Shaping a minibinder for a charged site on a halobacterial protein

A protein surface crowded with charges is already well served by water. To bind there, a partner has to repay each group that it strips of solvent, while also fitting the nonpolar patches in between. That was the problem posed to an 81-residue minibinder by this site on UPF0200 protein SAMN04488063_0265, from Halobacteria. All the structures and binding effects described here were computed, not measured.

Target sequence: MKVIGTVGLPGSGKGEAAAVAREEGVPVVTMGDVIREECRKRGLDPAEHHGEIATALREEDGPEAIAERSIPLVEEKLEVADVVLVDGLRSGVELECFEMAFGDEFVLASIEAPFEVRAERLLDRARDDSDSDREALKDREKRELGFGMGEAMDRADVRIENTDTLERFREQVSVLLREGPDGLQTTREVRE

Starting binder: MKKLKTPQEVSEYFIEQILPILKKIAPELVDPASDFLMDLNSNEGEAFVILVANQFKLSDEQYEILKKEMKKFIKEYKKNQ

The two are predicted to dock like this:
Amino acid sequence: MKVIGTVGLPGSGKGEAAAVAREEGVPVVTMGDVIREECRKRGLDPAEHHGEIATALREEDGPEAIAERSIPLVEEKLEVADVVLVDGLRSGVELECFEMAFGDEFVLASIEAPFEVRAERLLDRARDDSDSDREALKDREKRELGFGMGEAMDRADVRIENTDTLERFREQVSVLLREGPDGLQTTREVRE
Amino acid sequence: MKKLKTPQEVSEYFIEQILPILKKIAPELVDPASDFLMDLNSNEGEAFVILVANQFKLSDEQYEILKKEMKKFIKEYKKNQ
């Protein structure tokens, strides 16, 4: 196991999983890193050019362009680390890029939490009509699931539920990073 | 303005508008916000403001500035869809 990808709906806990990785010295590569690296190569400020560059890459190289460009970044990190976390996979097309590049050394983890938990995290500090914000979130999630996130989550090698304590979630992520899917054997047995 | 046909195109348009504002009011949040917003993939402009404000716990002043500055881009987007 060399590469762990995470998938999950916003508010599921992927950011916290990435934080655990960083704290334990596991390099994290995001899709935003691809855009920032491309901006740097072109002498452009990412804050001013992020959307322009993301669009240009997809137009030039197709819908998987950003995921494909993340692979050399991951390979660079693997020169100095045993495991790399990839954050920001959103579709089966992107999953296939990593499966082709890393084969059996790639593990996909689905980070899952119920809608009510995710809505509370994302809309915790409601500034406007909270019922409208909640309905907008439901509509967006339905679209994301339909655009490939649902398929990617269904194809995950392991699932981590983020519905208990933060400490429990962080422990499960740490075990995955150090030991791979087999380290989560007890959690999977309990679910059955 | 060109038609934004895919969720990715919509997301990338709004990320392009929101990050310069964040650079002015909370520059340390530019990189984390770009990662967060790319992960959302299919967002609409109003959702971006609310989700960023909540995710990064913007002050009331920062939130009002972001909301005010983004209003014209959301209006233009809706007019052209």

Each step applied a few replacements together to the baseline, the best binder up to that point.

Step 1. Glu16→Phe/Asp35→Glu changed a glutamate that grazed target Gly51 and Glu52, and an aspartate that hydrogen-bonded to target Thr30 and formed a salt bridge with Arg36. Swapped into the baseline, the pair impaired predicted binding and was dropped. Phe16 made only faint contact. Glu35 kept the salt bridge but lost Thr30 and sat near target Asp33, so its extra methylene may have traded a hydrogen bond for charge repulsion.

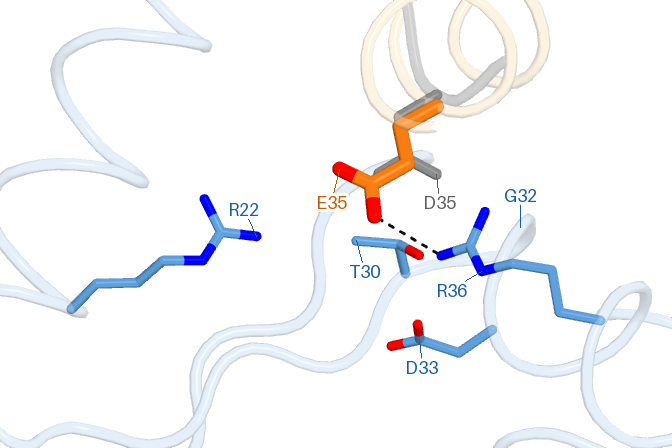
Asp35→Glu, with the old side chain in gray, the new one in orange, and target Thr30, Asp33 and Arg36 in blue. Only one of the repeated predictions is pictured each time, with dashes for its possible hydrogen bonds; only those that persist from model to model count as bonds in the text.

Step 2. Leu19→Tyr/Asp35→Glu combined the same lengthened acid with a change to the leucine resting on target Ala47 and His50. After these replacements, the binder showed a large loss in predicted affinity relative to the baseline. It could not be placed reliably on the target, so there were no new contacts to explain the loss.

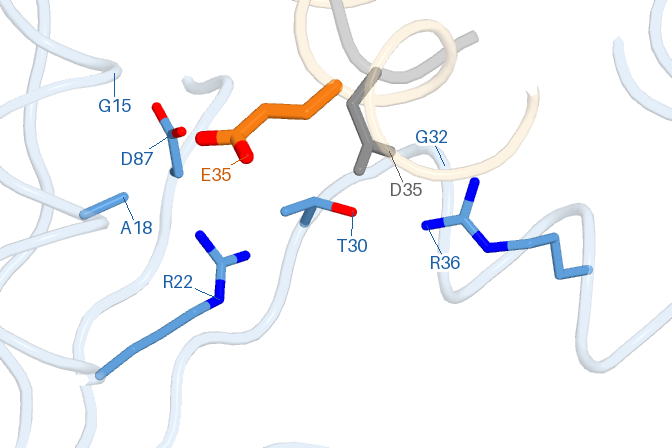
Asp35→Glu, laid onto the earlier design's pose, near target Thr30, Gly32 and Arg36.

Step 3. Ser34→Gln/Ala47→Leu enlarged a serine that hydrogen-bonded to target Arg36 and a binder alanine with no steady partner. Per the model, binding moved upward, and this became the baseline. Gln34 still bonded to Arg36 and also reached target His50, while Leu47 brushed target Asp133, Ala136 and Leu137. The longer amide plausibly helped by bridging two side chains, though the leucine may have contributed.

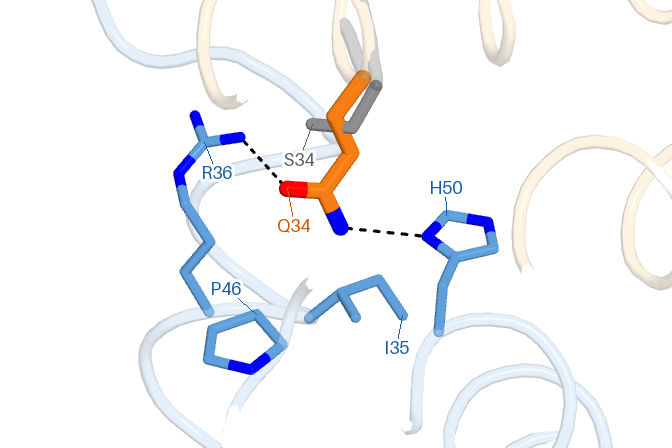
Ser34→Gln beside target Ile35, Arg36, Pro46 and His50.

Step 4. Glu12→Asp/Glu44→Asp shortened two acids. Glu12 had lain against target His50 and Ala54 and paired with Arg58, while Glu44 skimmed target Ala136. In the baseline, the change boosted predicted binding, and both replacements were kept. Asp12 held on to Arg58 and added a hydrogen bond to His50, whereas Asp44 stayed peripheral. That suggests a better-placed carboxylate at position 12, although neither replacement was tested alone.

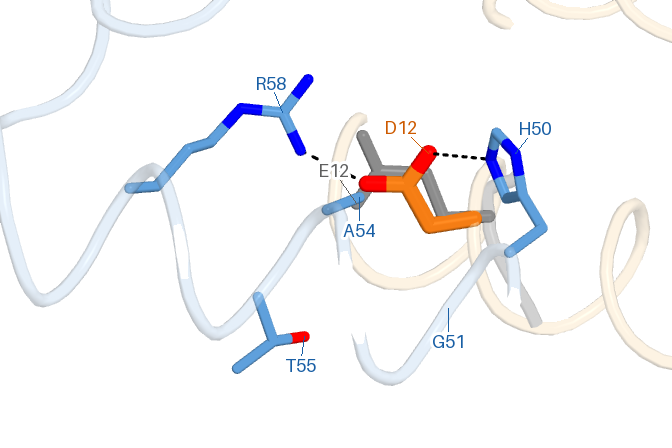
Glu12→Asp with target His50, Ala54 and Arg58.

Step 5. Ile15→Lys/Met38→Glu put charges where the isoleucine had touched target His50 and the methionine had nestled among target Met31, Ile35, His50 and Ile66. The variant showed a steep loss in computed affinity, and no dependable bound structure emerged. A likely reason is the cost of taking charges out of water, particularly into the largely nonpolar surroundings of position 38.

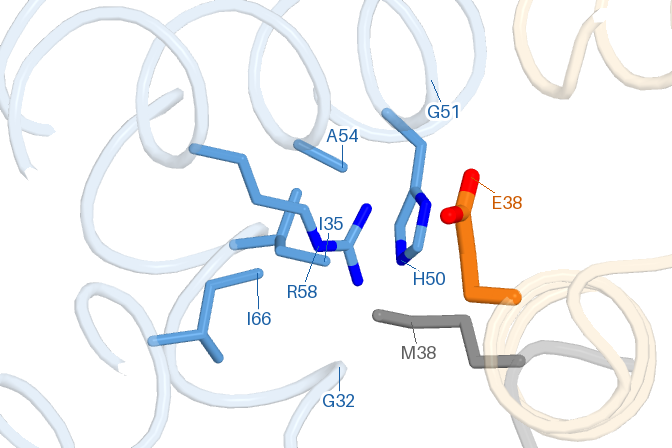
Met38→Glu with target Ile35, His50 and Ile66.

Step 6. Lys23→Tyr/Leu51→Val altered a lysine that paired with target Asp45 and touched Ala47, plus a leucine lying against target Leu122. Modelled binding moved sharply downward from the baseline. Val51 kept its contact, and Tyr23 hydrogen-bonded to target Arg36 and His50, but the binder shifted and its Asp12 let go of His50. The new bonds apparently did not repay the lost salt bridge and the displacement.

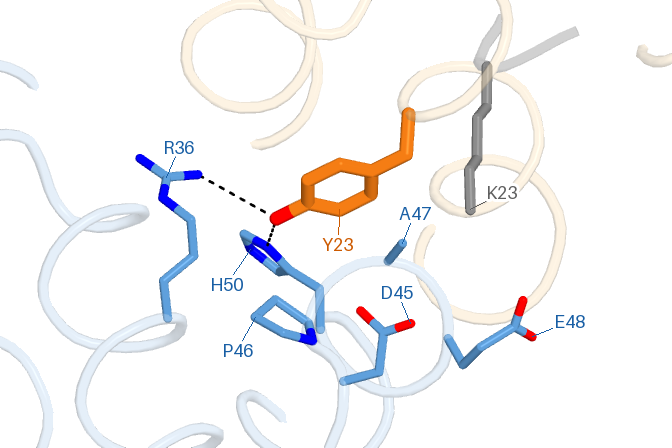
Lys23→Tyr near target Arg36, Asp45, Ala47 and His50.

Step 7. Leu40→Tyr/Asn41→Ser changed neighbours that touched target Pro10 and Arg90, respectively, each with a backbone hydrogen bond to target Arg140. Introducing them left predicted binding about the same, so the baseline stood. Tyr40 spread across target Leu9, Pro10, Glu144 and Met149, and Ser41 met target Glu144 and Phe147. These gains may simply have offset the lost bonds to Arg140.

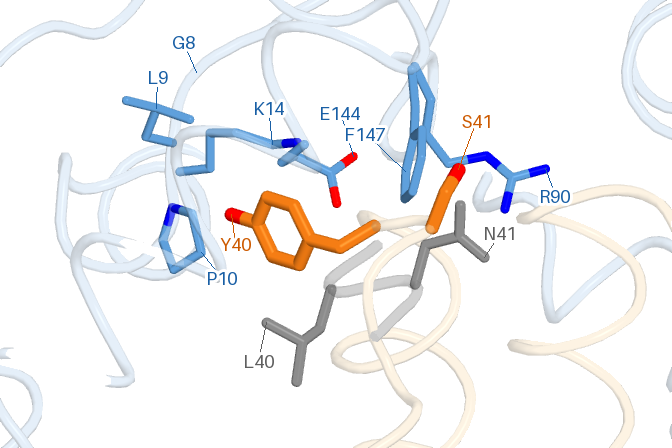
Leu40→Tyr/Asn41→Ser among target Leu9, Pro10, Arg90, Glu144 and Phe147.

Step 8. Glu9→Asp/Pro20→Lys/Asn43→Asp replaced a glutamate without a lasting contact, a proline against target Glu48 and an asparagine just within reach of target Arg143. Afterward, the binder showed a gain in predicted affinity, and all three were carried forward. Asp9 hydrogen-bonded to target Thr55 and paired with Arg58, Asp43 formed a salt bridge with Arg143, and Lys20 stayed against Glu48. Better charge pairing could explain the gain, as could removing a proline from the binder's first helix.

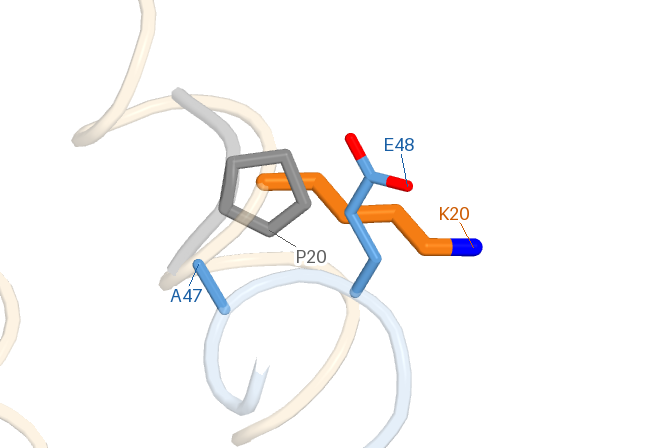
Pro20→Lys beside target Ala47 and Glu48.

Step 9. Glu16→Tyr/Asp35→Asn neutralized two acids. By now Glu16 lay along target Glu48 and His49 and bonded to the backbone of Gly51 and Glu52, while Asp35 still held target Thr30 and Arg36. Per the model, binding fell far below the baseline. Tyr16 retained only Glu48, and Asn35 hydrogen-bonded to both old partners but could form no salt bridge. The missing backbone bonds, the missing charge or both were probably responsible.

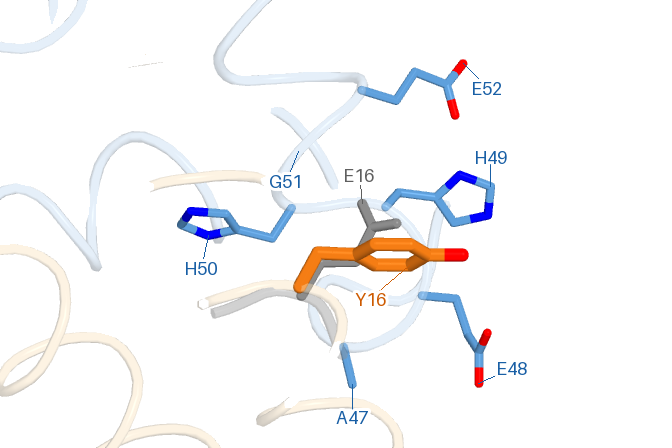
Glu16→Tyr with target Glu48, His49, Gly51 and Glu52.

Step 10. Ile15→Ser/Glu16→Arg shrank the isoleucine on target His50 and reversed the charge of that backbone-binding glutamate. Placed in the baseline, the pair severely impaired computed binding. Ser15 scarcely reached His50, Arg16 touched only target Glu48, and binder Asp9 lost its bonds. Arginine cannot accept hydrogen bonds as a carboxylate does, which, together with the reduced packing, may have loosened the first helix.

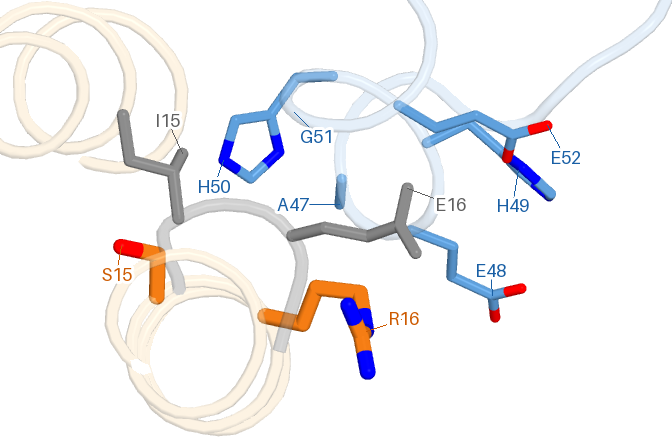
Ile15→Ser/Glu16→Arg along target Glu48, His50, Gly51 and Glu52.

Step 11. Asp12→Glu/Leu19→Ala/Ser59→Gln changed the acid linking target His50 and Arg58, the leucine on target Ala47 and His50, and a serine grazing target Arg127. The resulting binder showed a loss in expected affinity relative to the baseline. Glu12 kept the His50 bond but lost the salt bridge, Ala19 hardly reached Ala47, and Gln59 had no stable partner. This agreed with the apparent preference for aspartate in step 4, though the smaller side chain at 19 could equally account for it.

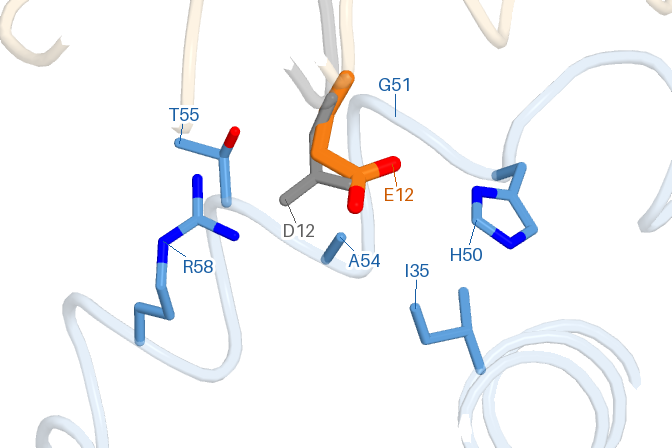
Asp12→Glu near target His50, Gly51, Ala54 and Arg58.

Step 12. Leu19→Phe/Asn54→His put rings in place of that same leucine and an asparagine that hydrogen-bonded to target Asp128 and the backbone of Leu122. Modelled binding moved a long way downward. Phe19 still touched target Ala47 and His50, while His54 switched to target Arg121, and binder Met38 and Leu40 each gave up a contact. The bulkier rings may have disturbed the fit elsewhere, but the local contacts did not settle the cause.

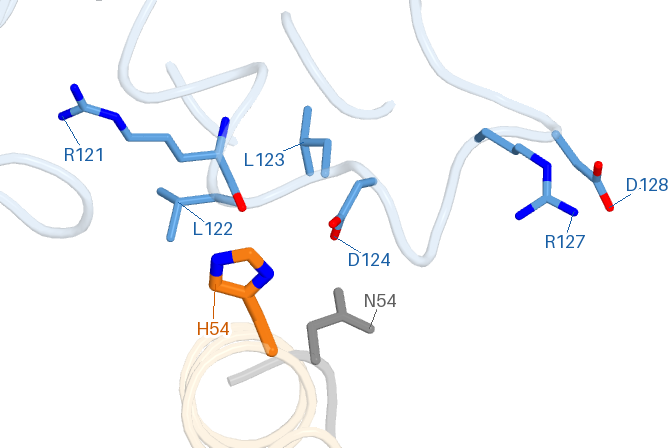
Asn54→His with target Arg121, Leu122 and Asp128.

Step 13. Ile15→Gln/Gln34→Trp/Asp60→Gln involved the isoleucine on target His50, the glutamine bridging target Arg36 and His50, and an aspartate paired with target Arg127. Swapped in together, they greatly weakened predicted binding. Gln15 hydrogen-bonded to His50, but binder Asp12 lost hold of it. Trp34 packed broadly without the old hydrogen bonds, and Gln60 only brushed Arg127. The added packing seemingly could not make up for the lost polar links.

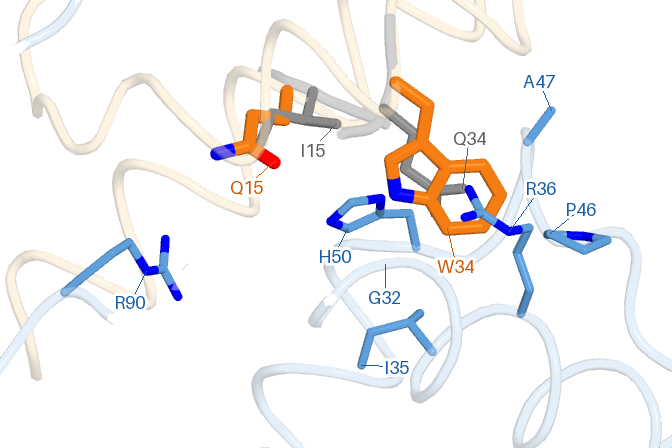
Ile15→Gln/Gln34→Trp among target Ile35, Arg36, Pro46 and His50.

Step 14. Lys20→Asn/Asp35→Leu exchanged the lysine against target Glu48 and the aspartate bonded to target Thr30 and Arg36. After this, the binder showed much lower computed affinity than the baseline. Asn20 made only glancing contact, and Leu35 touched Thr30 with neither hydrogen bond nor salt bridge. Every variant lacking Asp35 had fared worse, suggesting that both its length and charge mattered, though each carried a second replacement.

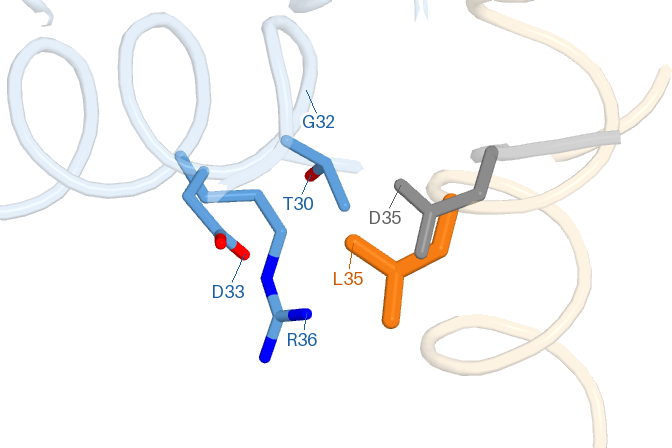
Asp35→Leu beside target Thr30, Asp33 and Arg36.

Step 15. Met38→Leu/Leu40→Val varied the methionine in the target's nonpolar patch and the leucine on target Pro10. Per the model, binding moved neither clearly up nor down, and the baseline was retained. Leu38 met target Met31, Ile35 and His50, though not Ile66, and Val40 still touched Pro10. Both kept their backbone hydrogen bonds, so these nonpolar substitutes probably did much the same job.

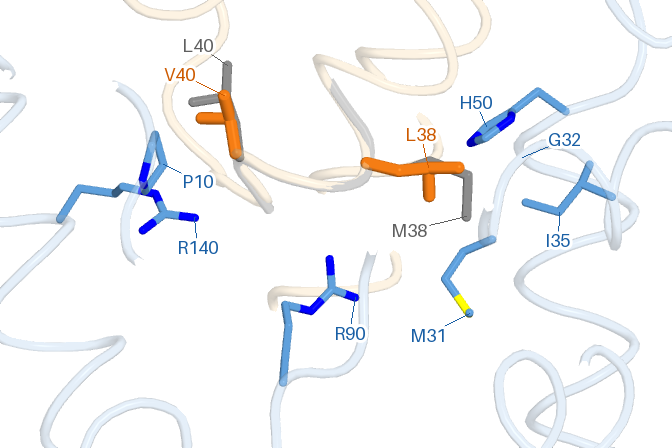
Met38→Leu/Leu40→Val with target Pro10, Met31, Ile35 and His50.

Step 16. Ile50→Asn/Asn54→Lys replaced an isoleucine loosely adjoining target Leu123, Asp128 and Asp133, and the asparagine bonded to target Leu122 and Asp128. Added to the baseline, the pair did not appreciably alter predicted binding and was not kept. Asn50 hydrogen-bonded to target Asp129 and Asp133, and Lys54 to the backbone of target Glu120 and Leu123. One polar network seems to have stood in for another.

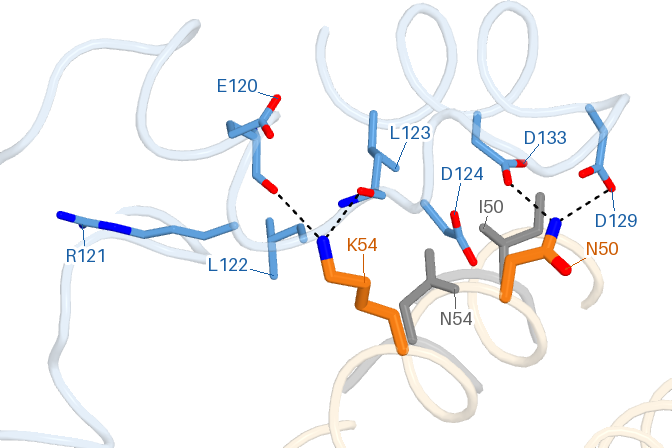
Ile50→Asn/Asn54→Lys near target Glu120, Leu123, Asp129 and Asp133.

The best design overall was the baseline from step 8, carrying Glu9→Asp/Glu12→Asp/Pro20→Lys/Ser34→Gln/Asn43→Asp/Glu44→Asp/Ala47→Leu. It ranked far above the start in predicted binding, and its interface was modelled with confidence.

Final binder: MKKLKTPQDVSDYFIEQILKILKKIAPELVDPAQDFLMDLNSDDGELFVILVANQFKLSDEQYEILKKEMKKFIKEYKKNQ

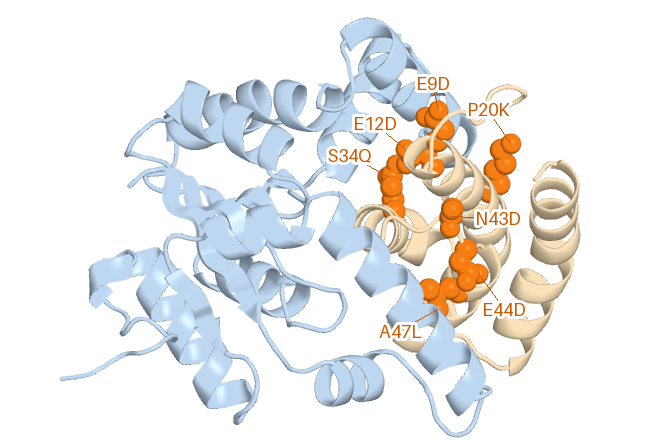
The whole final complex, with the target in pale blue, the binder in pale orange and the side chains that differ from the start as orange spheres.

For this target, the predictions favored short acids facing arginines: binder Asp9 and Asp12 at target Arg58, Asp35 at target Arg36, Asp43 at target Arg143 and Asp60 at target Arg127. Around target His50, they favored nonpolar packing from binder Ile15, Leu19 and a methionine or leucine at 38, with hydrogen bonds from Asp12 and Gln34. Nearby, binder Glu16 held the target's backbone, while Lys20 and Lys23 faced its acids. Because replacements always came in groups, each single preference remains an inference.

Binder positions 40, 41, 50 and 54 accepted some alternatives without predicted gain. The variants to avoid, by these predictions, were those that put charges at 15 and 38, gave up Glu16 or Asp35, or brought aromatic rings into positions 16, 19, 23 or 34.